Researcher: The target is a putative conserved protein, or possibly one domain of it: MCNSQTNRPIVSVFIGGFPMRVLGIDPGVTGAWAVVDCCADNKGVPPEVVQLGDLPVRTIHMSRRDTKRLDVEKLDALFADLLAPGLGIDRVVVERLTGAPGITSTTAFSLGWTAAVLDTVLTAHGWKDYKATHPSAWKRALLVPADKSAAKARATKLFRSDKHWPKEKDHNRAEAALIALYGALSKG

The starting nanobody, numbered sequentially along its chain, is: QVQLVESGGGLVQAGGSLRLSCTASGRTSSISAMAWFRQAPGKEREFLATVTKSFGYTYYMDSVKGRFTISRDKGKNTVYLQMDSLKPEDTAVYYCTAADRGSREFDYWGQGTQVTVSS

Modeller: All structures and binding outcomes here are computational estimates, and none has been measured.

Researcher: The first round is S32→Y in the binder's CDR1. How does predicted binding compare with the baseline, our starting design?

Modeller: It is predicted to be worse. Serine already rests against target A80, and tyrosine reaches nothing new, although binder R101 gains contact with target H125. The contacts don't explain the loss, but the ring may be too bulky here. We keep serine.

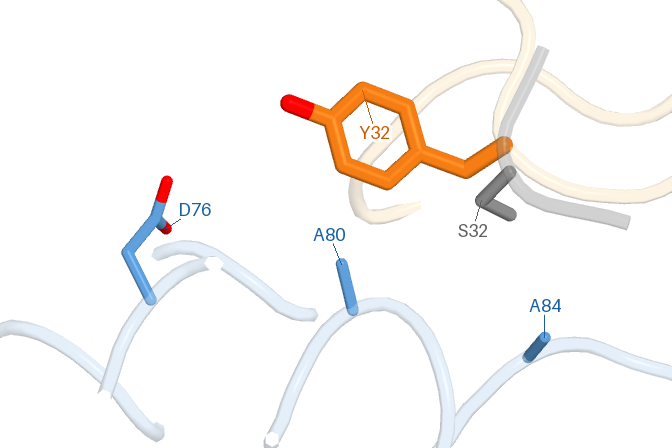
S32→Y near target D76, A80 and A84, with the old side chain gray, the new one orange and target residues blue. Dashes in these pictures mark polar contacts in a single prediction; some don't hold up in repeat predictions, and the text doesn't count them.

Researcher: Can T50→M/F55→K, both in CDR2, out-bind the baseline in the predictions?

Modeller: No, it falls short. Methionine adds target A84 to the existing G86 contact, but lysine gives up the phenylalanine's hold on target A77 and L78. The pose shifts, and binder Y57 leaves target Q51 and L78. Lost hydrophobic packing is a plausible cause, though neither substitution is tested alone. Both are dropped.

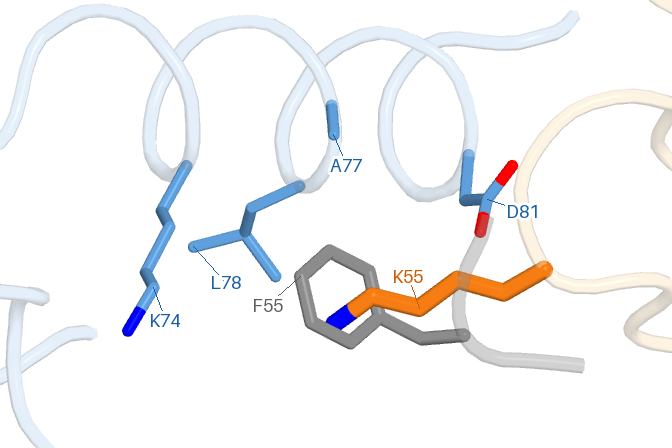
F55→K beside target K74, A77, L78 and D81.

Researcher: Does S54→E in CDR2 make the modelled binder stick better?

Modeller: Yes, predicted binding improves. Both residues lie against target A77 and form a backbone hydrogen bond with target D81. The contacts offer no reason for the gain, and charge alone would argue against glutamate beside aspartate. E54 joins the baseline.

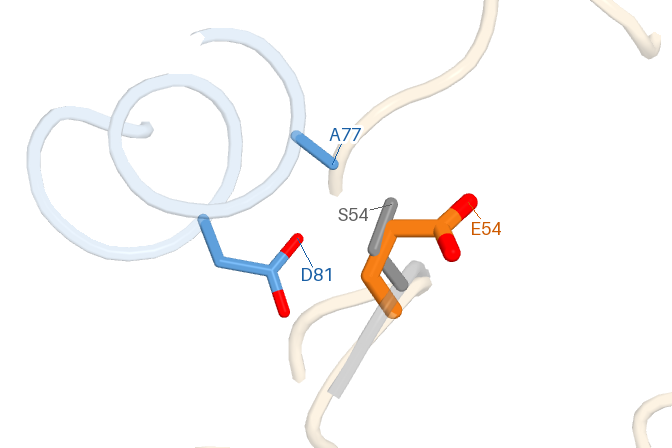
S54→E with target A77 and D81.

Researcher: True or false: Y57→M in CDR2 would cost some predicted binding.

Modeller: False, it is retained at about the same predicted level. Methionine loses the tyrosine's contact with target Q51 but keeps D81 and L82, suggesting that a flexible hydrophobic chain can stand in for the ring. With no gain, the baseline keeps tyrosine.

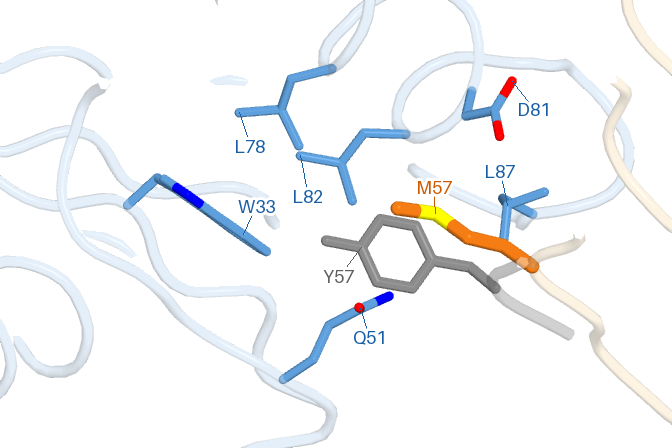
Y57→M among target Q51, D81, L82 and their neighbours.

Researcher: Does A33→Y in CDR1 undermine the baseline's modelled binding?

Modeller: Yes, predicted binding is far worse. Alanine only grazes target A84, whereas tyrosine presses against the A84, P85 and G86 loop and hydrogen bonds to the G86 backbone. Binder T50 loses its own contact with that glycine, so the ring may be crowding an existing fit. Extra contacts need not help, and alanine stays.

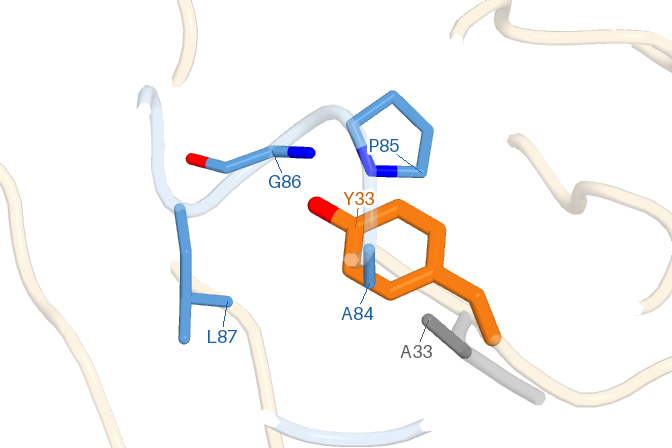
A33→Y at the target loop of A84, P85, G86 and L87.

Researcher: With Y57→M/Y59→N/E105→R, would the predicted complex be more or less stable?

Modeller: More stable, by prediction. In CDR2, M57 keeps the tyrosine's contacts with target Q51, D81 and L82. Where Y59 simply leaned on target R21 and L87, asparagine hydrogen bonds to R21 and the G86 backbone while still touching L87. Position 105 in CDR3 just skims target P85 either way. Since Y57→M alone ties, the asparagine's bonds are an appealing explanation, but the charge reversal at 105 could contribute. All three enter the baseline.

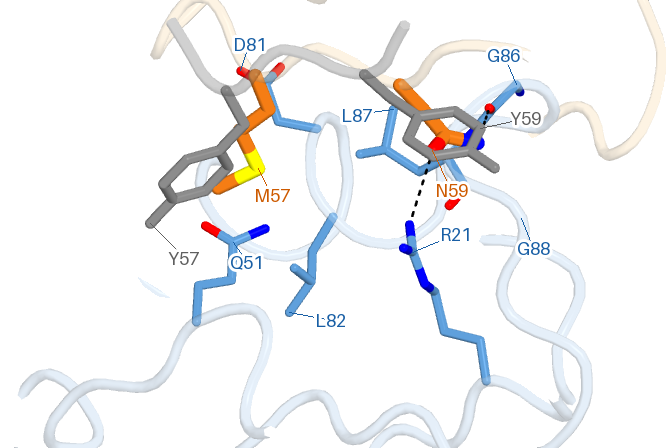
Y57→M/Y59→N near target R21, Q51, D81, L82, G86 and L87.

Researcher: How does S29→F/M57→K/N59→Y compare with that baseline in predicted binding?

Modeller: It is expected to bind far worse. Position 29 in CDR1 has no lasting target contact in either form. K57 keeps target D81 but loses Q51 and L82, and Y59 keeps target L87 without the asparagine's hydrogen bonds. Binder E54 also loses its bond to target D81. CDR2 seems to loosen broadly, though the blame can't be divided. None is kept.

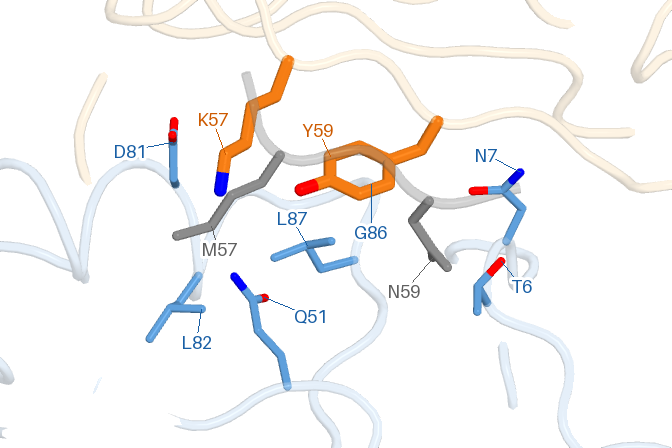
M57→K/N59→Y with target Q51, D81, L82, G86 and L87.

Researcher: Can the CDR2 pair K53→T/M57→R beat the baseline in the model?

Modeller: No, its predicted binding is weaker. Arginine keeps the methionine's contacts and adds target L87, a hydrogen bond to Q51 and a salt bridge with D81. However, T53 loses the lysine's faint contact with target D81, binder E54 loses its backbone bond there, and binder F55 leaves target A77. The new salt bridge apparently isn't enough, and the baseline stands.

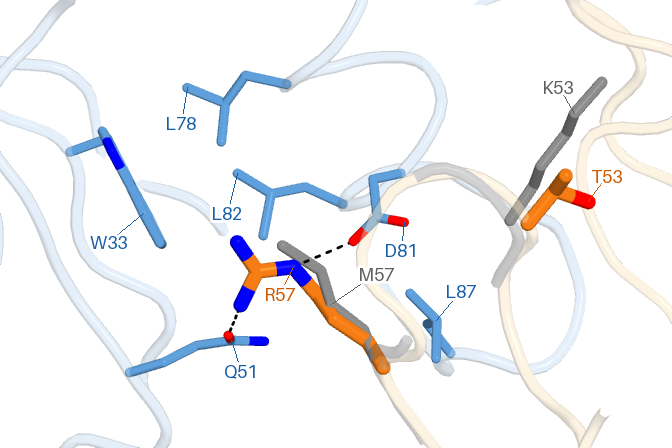
K53→T/M57→R near target Q51, D81, L82 and L87.

Researcher: Does K53→T alone improve predicted binding?

Modeller: No, it makes predicted binding worse, so R57 need not be the cause of the previous loss. Both lysine and threonine only brush target D81, while binder E54 loses packing against it. Lysine may supply a useful positive charge near that acid, and it stays.

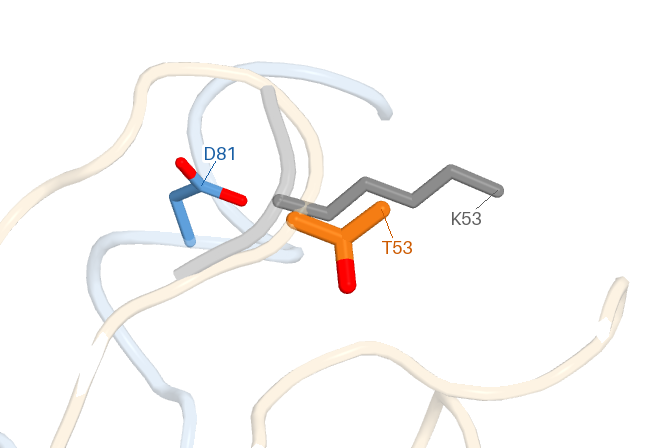
K53→T beside target D81.

Researcher: True or false: K53→R/T58→S, both in CDR2, would give up some modelled binding.

Modeller: False, predicted binding holds about level. Position 53 remains at the fringe of target D81, and position 58 at the fringe of target L87. Arginine preserves the charge and serine the hydroxyl, which fits the idea that charge matters at 53. The baseline is unchanged.

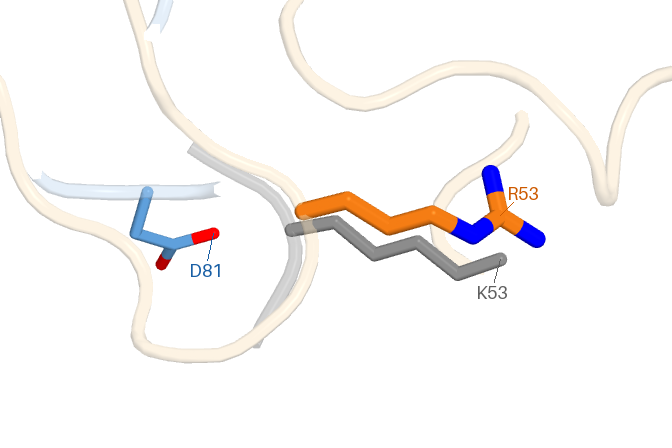
K53→R beside target D81.

Researcher: Does T52→Y/N59→E/R101→M undermine what the baseline does well in the predictions?

Modeller: Yes, it is predicted to be far worse, with no reliable placement on the target, so I can't describe new contacts. In the baseline's CDR2, T52 hydrogen bonds to target D81, and N59 to target R21 and G86. In CDR3, R101 forms a salt bridge with target D76. Replacing these polar anchors together may be too much, and all three replacements are dropped.

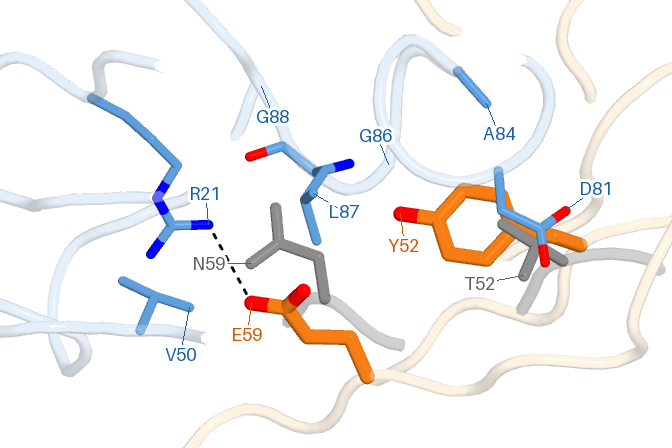
T52→Y/N59→E with target R21, D81, G86 and L87.

Researcher: Would R101→T on its own make the modelled complex more or less stable?

Modeller: Less stable, as modelled. Threonine still touches target A80 but loses the D76 salt bridge and the H125 contact. CDR2 contacts also rearrange, with binder N59 losing its bond to target R21. Arginine's reach and charge appear useful in this pose, so it stays.

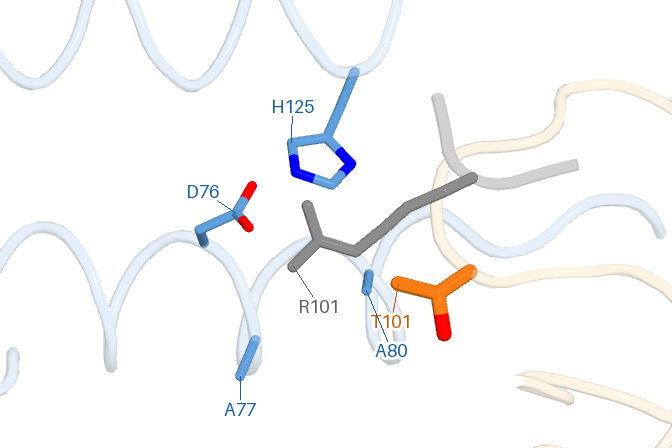
R101→T near target D76, A77, A80 and H125.

Researcher: How does predicted binding compare after E54→R/S103→T?

Modeller: It is predicted to be better than the baseline. R54 keeps the backbone bond and packing with target D81 but leaves A77. In CDR3, T103 loses the serine's slight contact with target P85. The pose shifts: binder K53 gains a backbone bond to target D81 and binder F55 trades target A77 for W33, although binder N59 loses its bond to target R21. A positive charge near D81 may help, but no salt bridge appears at 54 and neither substitution is isolated. Both are carried forward.

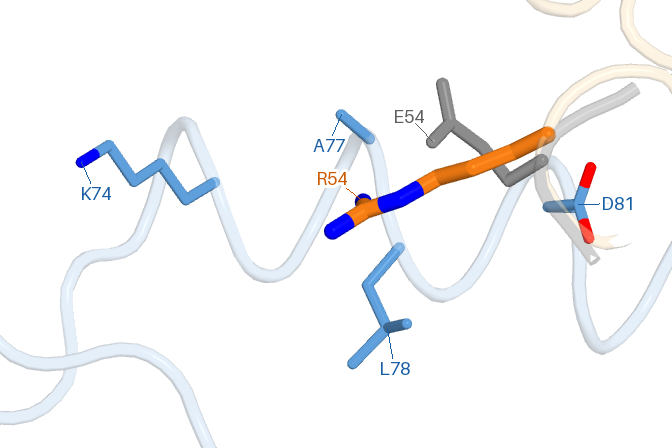
E54→R near target K74, A77, L78 and D81, with the old binder laid onto the new pose.

Researcher: Can R54→K out-bind this baseline in the predictions?

Modeller: No, it ties. Lysine makes the same backbone bond and packing with target D81, so arginine's guanidinium group seems unnecessary. R54 remains in the baseline.

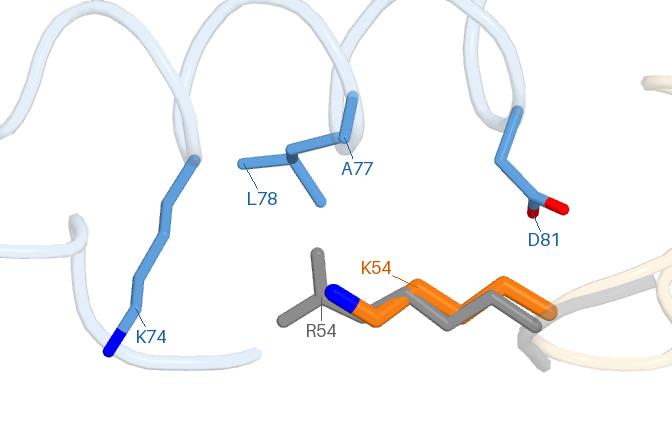
R54→K near target K74, A77, L78 and D81.

Researcher: Does R104→H in CDR3 tighten the modelled binding?

Modeller: No, predicted binding stays roughly where it was. Both residues hydrogen bond to the backbone of target A124 and rest against H125. Histidine adds a hydrogen bond to H125 without evident benefit. Hydrogen bonding may matter more than charge here, and we keep arginine.

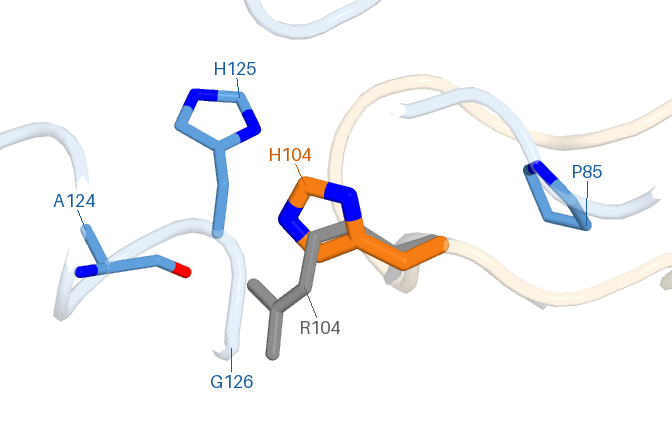
R104→H with target P85, A124, H125 and G126.

Researcher: True or false: S32→F/F55→Y would cost predicted binding.

Modeller: True, and the predicted loss is large. F32 extends beyond target A80 to A84 and P85. Y55 keeps target W33, Q51, L78 and the backbone bond to D81, but loses packing against D81 and L82. Its hydroxyl may suit this largely hydrophobic patch poorly, though a ring at 32 also fared badly earlier, so either could be responsible. Neither is kept.

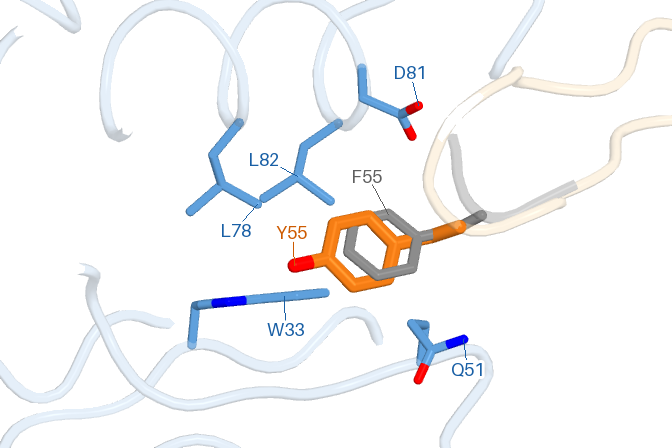
F55→Y among target W33, Q51, L78, D81 and L82.

Researcher: Does T52→R/R104→S/F106→D undermine the baseline's expected binding?

Modeller: Yes, it is predicted to be far worse, and the binder adopts a different pose. T52 sat against target D81 and L87, whereas R52 forms a salt bridge with target D76 and a hydrogen bond to H125. In CDR3, S104 loses target A124 and H125, and D106 loses the phenylalanine's contact with target P85. The new bonds probably can't replace the original fit, so the baseline stands.

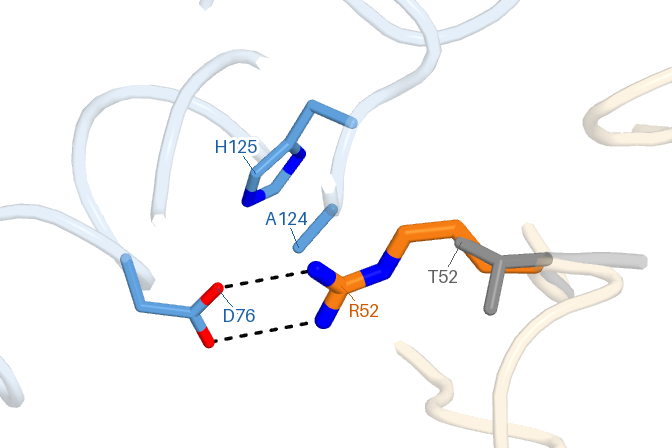
T52→R near target D76, A124 and H125, with the old binder laid onto the new pose.

Researcher: Which design comes out best overall?

Modeller: The one carrying S54→R/Y57→M/Y59→N/S103→T/E105→R relative to the start. It is predicted to bind far better than the starting design, with a confidently modelled interface: QVQLVESGGGLVQAGGSLRLSCTASGRTSSISAMAWFRQAPGKEREFLATVTKRFGMTNYMDSVKGRFTISRDKGKNTVYLQMDSLKPEDTAVYYCTAADRGTRRFDYWGQGTQVTVSS

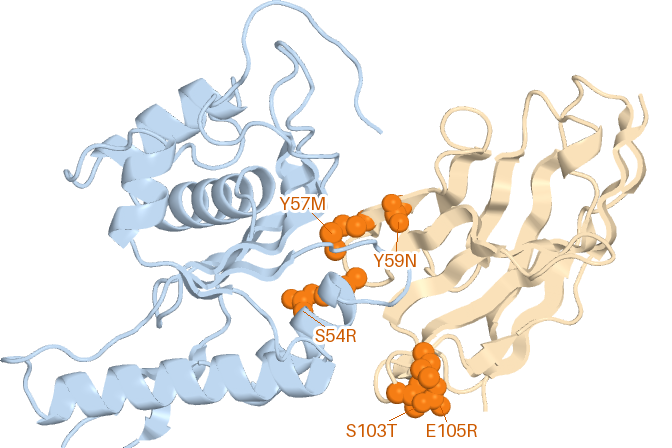
The final complex, with the target pale blue, the binder pale orange and side chains that differ from the start as orange spheres.

Researcher: What does this target want from a binder?

Modeller: The predictions favor a CDR2 gathered around the target's helical D81, with a small hydrogen-bonding threonine at binder position 52 and backbone bonds from 53 through 55. Lysine or arginine suits 53 and 54, although glutamate also beats serine at 54, so charge isn't the whole story.

Next to these, the models favor phenylalanine at binder 55 against target W33, L78 and L82, and a hydrophobic residue such as methionine at 57 against target V35, V50, L82 and L87. The target's P85 to L87 loop is met by binder F47, T50, A99 and F106, with N59 bonding to the G86 backbone. Arginine or histidine at binder 104 engages target A124 and H125. Arginine also beats threonine at binder 101, though its salt bridge is absent from the final model.

The predictions argue against bulky rings at binder 32 and 33 and against removing the charge at 53. Less certainly, because those substitutions come in groups, they disfavor large residues at 52 and charged or more polar replacements at 55, 57 and 106.